# Fitting a minibinder to a bacterial adenylyltransferase

How can one small protein cover greasy helical surfaces and also satisfy the charged and polar groups beside them? Burying hydrocarbon is generally favorable, but a polar group stripped of water needs a new partner. This site on a probable bacterial nicotinate-nucleotide adenylyltransferase poses that problem for a 66-residue minibinder.

Target sequence: MAAPLLLYGGTFDPPHAAHGRLPQLAAKAIGASRVVWIPAAQNPLRTERSAPPSDRIAMLRALLAGNADAEIDQRELQRGGPSYFVDTLRSFRAEDAKTPLRFLIGADQALQFRRWHDWESILDLADPVIAPRPPHDRLALEVVLEQLDEGQSRPGWWRGSVLDLPLDDASATKLREALSDSDEAALEAGIPESVLSVIRDRGLYGRSNA

Starting binder: MKRYLTFEEFKKERFEIFLLYAKAALEIYLKQGNLEKAKEIIDSFYDSLNEGVYDNYSDHGYYVEE

This is the structural model for those sequences.
């Protein structure tokens, strides 16, 4: 049985330490031999523009520089129009018909997974890995997922997929607030020095070397 | 027919799901006598009210059927 490929998508705007650490922990837990970080296009729910793709890639490379096995795949950034995860999965399957596919999402994403474009087809192509994060610990998360299944197709799609991983409490709002405050606040919020260096060099999030 | 949620629709849904989670979590922790965890749930509620967008992975989009 081939070891699964673990796929981890996100905007990485900015990336932070948990974005590097949690996929590695998840890969170990599920026996995956490879992890692929997949930067997403613009978040359609945000009114604020994301950092440019080239800057987000530079930051992600800086985050992952100590991991020689890390793979960054830019296919979602290279697609025109809306970028749906189901299309990403189809393209991976077209390249490799056999390797099991797993995708890592946070607890909050799992709670709204049925809102994802073509979510049932996603489950036909890959199996989730769900990482708890504050405030969503594993026990309460599973109770809520069970409640959300009532009257829905694919009840139990999440069963056996919630991992017992360290909780990461980073939030996009808190990270950006820390960046506007100081380098020390950013480090405490979980933005590694390597990423912060890129942020300063490129003048992102109101930071600069000056 | 599909469309993206508006920002306000997204916030409302996240709030409703958080209330469902908070009810479940408090029932678990109060039954265990774990008052510190129960307090953390309440504190998380306050933080959730102040946050505009909860996660980055939602960049794959959220949709409603019409």
């Amino acid at each position: 049985m081939a070891a699964p490929l673990l796929l981890y998508g996100g905007t990485f705007d900015p990336p932070h330490a948990a974005h590097g650490r949690l996929p590695q922990l998840a890969a170990k837990a599920i026996g995956a031999s490879r992890v692929v970080w997949i930067p997403a296009a613009q978040n359609p729910l945000r009114t604020e523009r994301s950092a440019p793709p080239s800057d987000r890639i530079a930051m992600l490379r800086a985050l992952l520089a100590g991991n020689a096995d890390a793979e960054i795949d830019q296919r979602e950034l290279q697609r025109g129009g809306p970028s749906y995860f189901v299309d990403t999965l189809r393209s991976f399957r077209a390249e490799d018909a056999k390797t099991p596919l797993r995708f890592l999402i946070g607890a909050d994403q799992a709670l709204q997974f049925r809102r994802w474009h073509d979510w049932e087809s996603i489950l036909d192509l890959a199996d989730p890995v769900i990482a708890p994060r504050p405030p969503h610990d594993r026990l309460a998360l599973e109770v809520v997922l069970e409640q959300l299944d009532e009257g829905q197709s694919r009840p139990g799609w999440w069963r056996g997929s919630v991992l017992d991983l360290p909780l990461d409490d980073a939030s996009a709002t808190k990270l950006r607030e820390a960046l506007s405050d100081s380098d020390e606040a950013a480090l405490e919020a979980g933005i590694p020095e390597s990423v912060l260096s890129v942020i300063r060099d490129r003048g992102l999030y109101g930071r600069s070397n000056a | 027919m599909k469309r993206y949620l508006t920002f306000e629709e997204f916030k409302k849904e996240r709030f409703e799901i958080f209330l469902l989670y908070a009810k479940a979590a408090l029932e678990i922790y109060l039954k265990q006598g774990n008052l510190e965890k129960a307090k953390e749930i309440i504190d998380s509620f306050y933080d959730s009210l102040n946050e505009g967008v909860y996660d980055n992975y939602s960049d794959h989009g959220y949709y409603v059927e019409e």

The structures and binding effects described here may be plausible, but all are predictions and none has been measured. Each design is compared with the reference, the best design so far, which is initially the starting binder. Swaps are always made in the binder.

## 1. D55Y

D55, in the binder's third helix, grazes target R46. What happens when it becomes tyrosine?

The design ranks far lower and has no reliable pose. Losing the negative charge or adding a bulky ring could be responsible, but the faint original contact does not explain so large a drop.

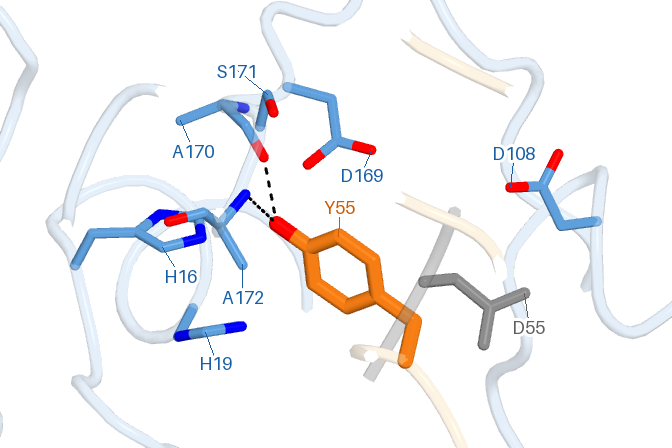
D55Y near target D108, S171 and A172, with the old side chain in gray, the new one in orange and target residues in blue. These views use one predicted model apiece and draw its polar contacts as dashes; the description keeps to bonds found in a majority of the models.

## 2. A24L

In the binder's first helix, A24 rests against target V143. How does leucine fare there?

It ranks worse. L24 reaches target V143, V144 and Q147, but binder Y21 loses target L141, and binder I28 shifts from target L139 and A140 to V143. The larger side chain probably displaces its neighbors' packing.

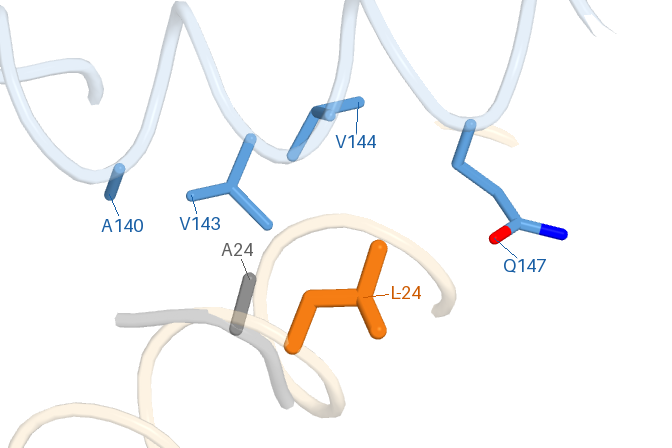
A24L with target A140, V143, V144 and Q147.

## 3. F10L

F10, early in the first helix, lies against target Q112. What does exchanging its ring for leucine do?

The swap ranks lower. L10 only brushes target L45 and Q112, and the salt bridge from binder R14 to target D108 disappears. The broad ring may help seat this end of the helix.

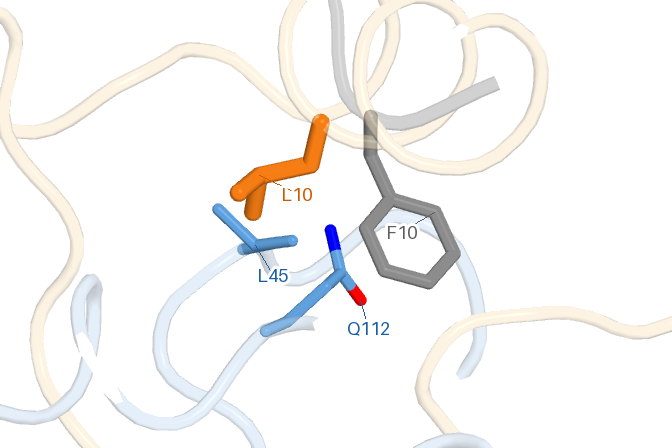
F10L with target L45 and Q112.

## 4. K2M, Y54K and S58D

K2, in the binder's first strand, skims target D118. In the third helix, Y54 has no steady partner and S58 lightly meets target N43 and Q109. What follows from swapping all three?

This design ranks much worse, with no trustworthy pose. Every swap alters charge, but the sparse original contacts do not identify a cause.

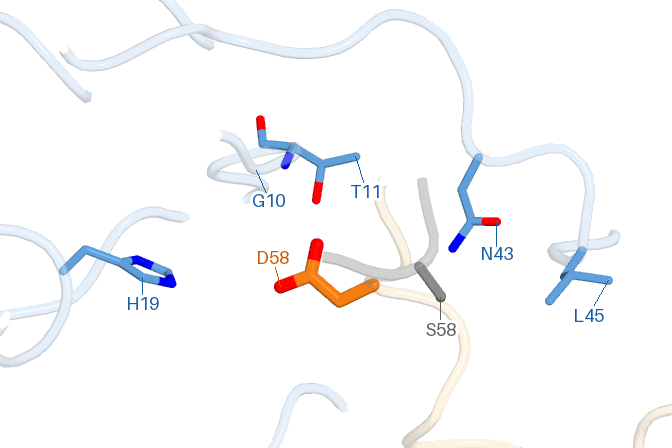
S58D, laid onto the reference pose, near target T11, N43 and L45.

## 5. R14N, I17Y and V53E

In the first helix, R14 forms a salt bridge with target D108 and I17 sits against target L111 and Q112. V53, in the third helix, has no steady contact. How does the combination rank?

It ranks lower. Y17 adds target L148, but N14 only grazes D108 and Q112, and E53 just reaches target A172. Losing the salt bridge is a plausible cost, although no swap is tested alone.

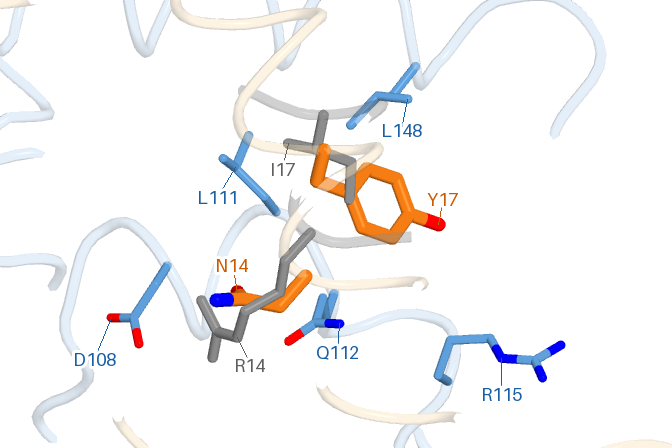
I17Y and R14N with target D108, L111, Q112 and L148.

## 6. K2Y

What does tyrosine do in place of K2, the strand residue that skims target D118?

The design ranks about level, so the reference stays. Y2 settles against target H117, while hydrogen bonds from binder E13 to target Q112 and binder E51 to target S171 vanish. Gains and losses may cancel.

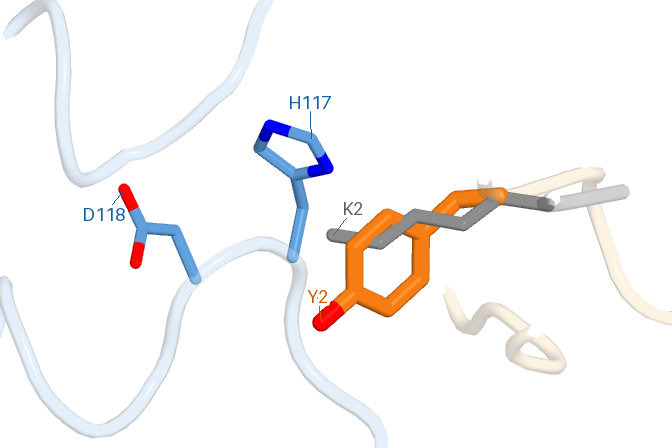
K2Y with target H117 and D118.

## 7. L20I, Y62Q and V64Q

L20, in the first helix, meets target V144. Loop residue Y62 lies against target Q112, R115 and W116, and V64, in the second strand, brushes R115. What is the effect of these swaps together?

The result ranks far worse and cannot be placed with confidence. Removing the well-packed Y62 ring is a reasonable suspect, but the other swaps may contribute.

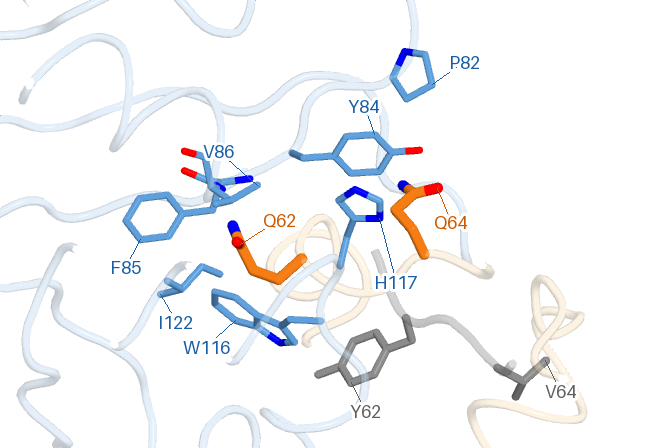
Y62Q and V64Q, laid onto the reference pose, near target Y84, W116 and H117.

## 8. I28L, V53I and D55M

I28, in the first helix, covers target L139 and A140. In the third helix, V53 lacks a steady partner and D55 grazes target R46. How do three hydrophobic replacements fare?

They rank worse. L28 keeps only L139, and neither I53 nor M55 finds a lasting contact. The design seems to give up fit and a charge without burying anything in return.

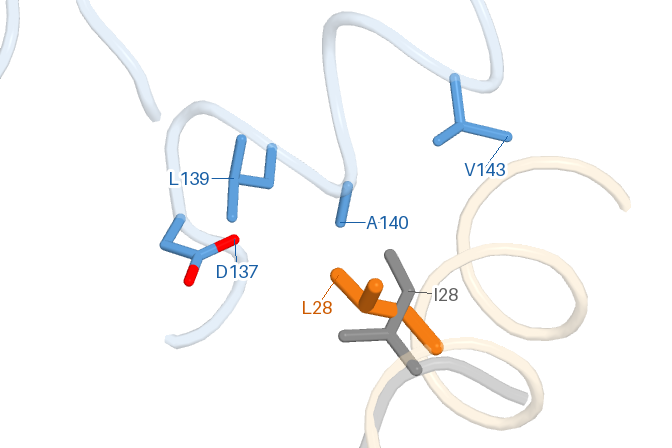
I28L with target D137, L139, A140 and V143.

## 9. D59N

D59, in the third helix, rests on target T11. What happens when its acid becomes an amide?

The design ranks higher and becomes the reference. N59 lies against target A40, although binder E13 loses its hydrogen bond to target Q112. A neutral group is probably cheaper to bury among these loops than a carboxylate.

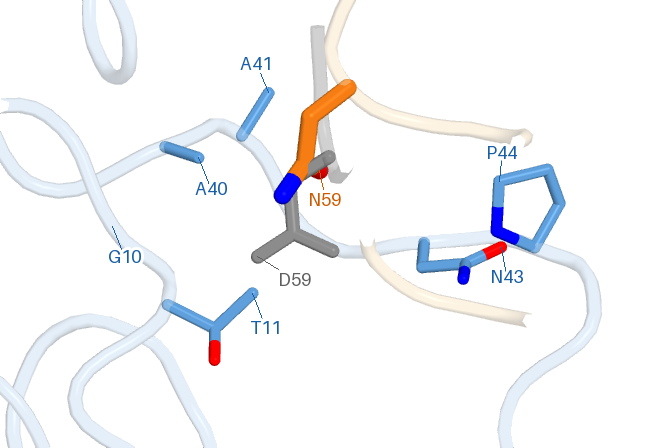
D59N with target T11, A40, A41 and N43.

## 10. A25L

A25, in the first helix, sits against target H136. What does leucine do here?

With it, the design ranks far lower and yields no dependable pose. Alanine likely allows a close approach to the target loop that a branched side chain obstructs.

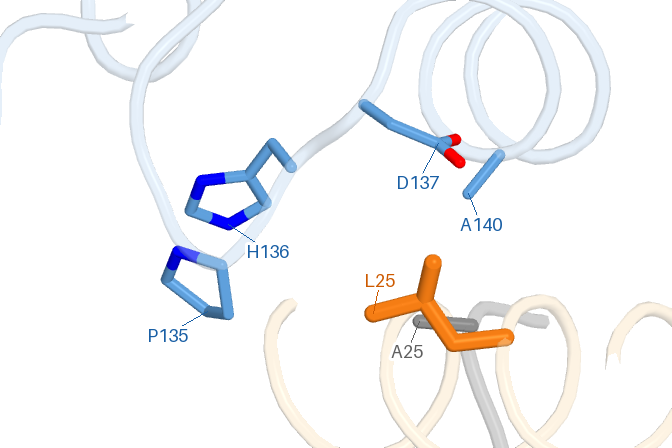
A25L with target P135, H136, D137 and A140.

## 11. E40K

E40, in the binder's second helix, leans on target P135. What comes of reversing its charge?

The swap ranks worse. K40 has no steady contact, and a salt bridge that binder D55 makes with target R46 in the current reference is lost. Proline is uncharged, so lost packing or a shifted pose is likelier than direct repulsion.

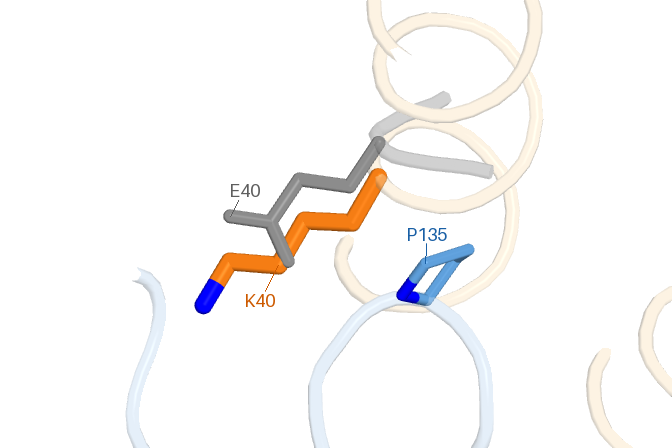
E40K beside target P135.

## 12. Y57F

Y57, in the third helix, now lies against target L45. How does the design rank without its hydroxyl?

Its rank is essentially unchanged, and the reference is kept. F57 meets the same leucine, which suggests that the ring supplies this contact and the hydroxyl adds little.

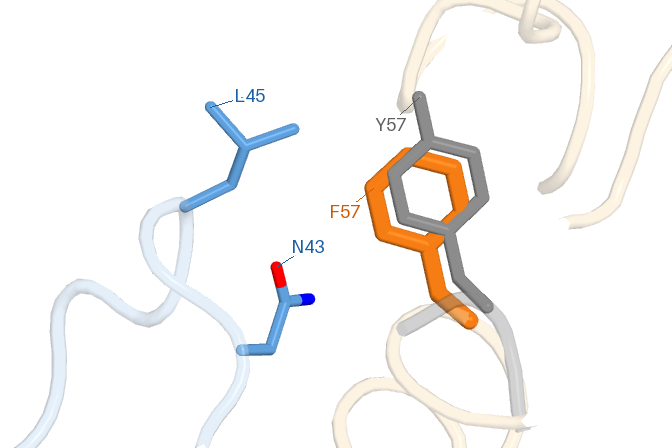
Y57F with target N43 and L45.

## 13. F10Y, R14E and I41L

In the first helix, F10 rests on target Q112, and R14 pairs with target D108 while lying near target R133. I41, in the second helix, meets target P135 and H136. What do the three swaps do?

Together they rank much lower. Y10 and E14 only skim Q112, L41 has no steady contact, and binder Y62 loses a hydrogen bond to target W116. An acid replacing D108's partner is a likely penalty, though it cannot be separated from the lost packing.

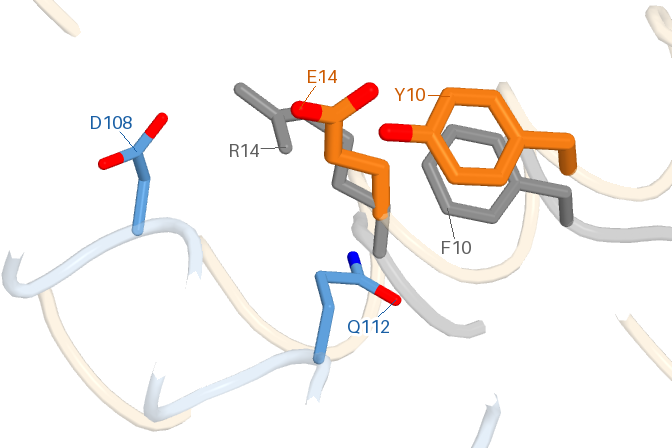
R14E and F10Y with target D108 and Q112.

## 14. Y63T

Y63, in the second strand, hydrogen-bonds through its backbone to target R115 and lays its ring against target H117. How does threonine compare?

Threonine ranks better and joins N59 in the reference. T63 keeps the backbone pairing and adds a side-chain hydrogen bond to the R115 backbone, while binder Y4 now bonds to H117. Threonine favors strands, and its short reach probably suits this close pairing.

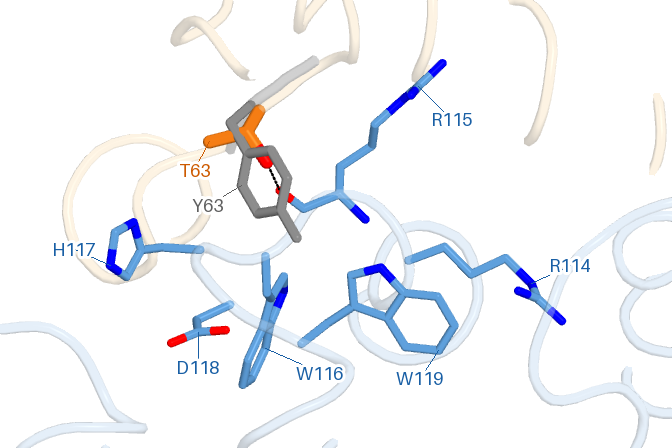
Y63T with target R115, W116 and H117.

## 15. I17L, N59S and V64I

I17, in the first helix, touches target L111. N59, in the third, now hydrogen-bonds to target T11, and strand residue V64 rests on target R115. Where does this combination rank?

It ranks higher, and all three swaps are carried forward. L17 spans target L111, Q112 and L148, I64 stays on R115, and S59 only brushes target T11, A40 and A41. Wider packing by leucine may help, but no swap can be credited individually.

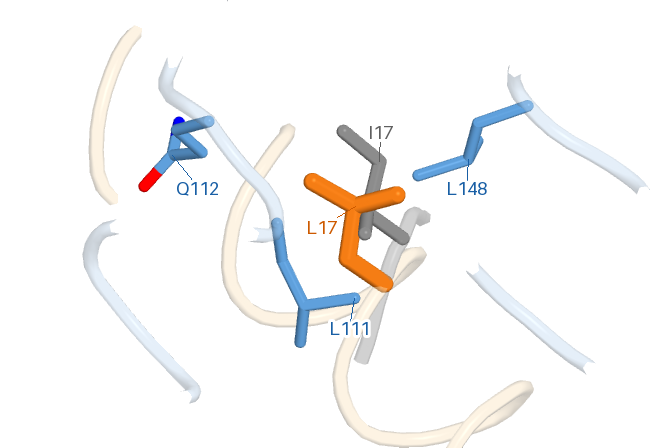
I17L with target L111, Q112 and L148.

## 16. R14L, G52P and H60M

R14, in the first helix, still pairs with target D108 near target R133. In the binder's loops, G52 grazes target S171 and H60 lies against target W116. What results from replacing all three?

The design ranks far worse. L14 meets target D108 and Q112 but cannot form a salt bridge, M60 meets target Q109 and W116, and P52 brushes D108 and R133. Binder Y21, S48 and E51 lose contacts with R133. The missing charge pair and a loop stiffened by proline are both possible causes.

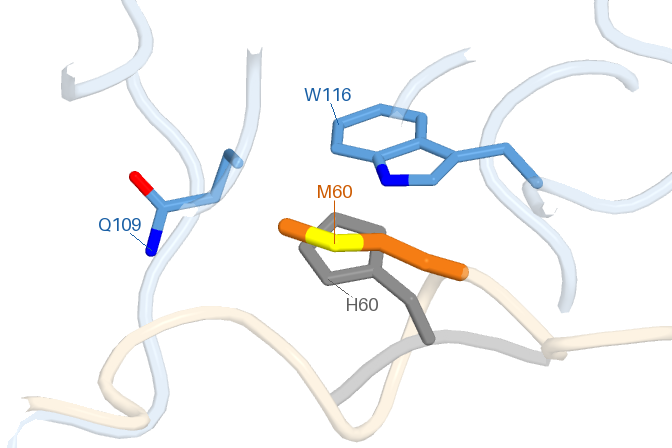
H60M with target Q109 and W116.

## What this target wants from a binder

The best design is design 15, carrying I17L, D59S, Y63T and V64I. It ranks far higher than the start, and its predicted interface is confident.

Final binder: MKRYLTFEEFKKERFELFLLYAKAALEIYLKQGNLEKAKEIIDSFYDSLNEGVYDNYSSHGYTIEE

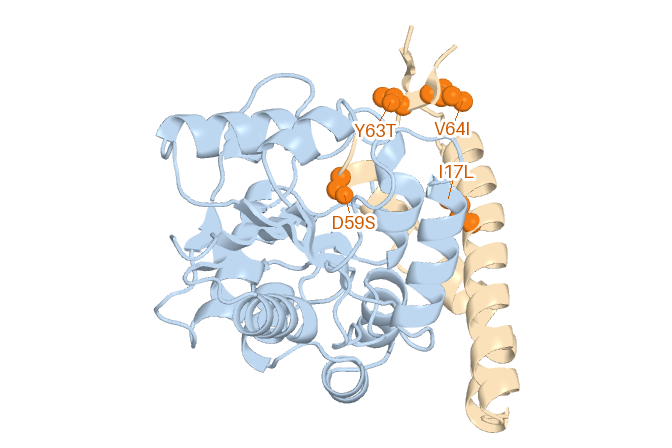
The final complex, with the target in pale blue, the binder in pale orange and side chains that differ from the start as orange spheres.

The predictions favor a closely fitted, largely hydrophobic first helix. Binder L17, L20, Y21 and I28 cover target L111, L139, A140, L141, V144 and L148, with alanines at 24 and 25 and the F10 ring on target Q112. Binder E40 and I41 rest on target P135.

Charge pairs accompany this packing: binder E13 with target R115, binder R14 with target D108, and binder D55 with target R176. Every design that replaces R14 or D55 ranks lower, although R14 is never changed alone.

Near the binder's end, the predictions favor a small neutral residue at 59, an aromatic ring at 62 against target W116, and threonine at 63 pairing with the backbone of target R115. They disfavor leucine at 10, 24 or 25, lysine at 40, tyrosine at 55 and aspartate at 59.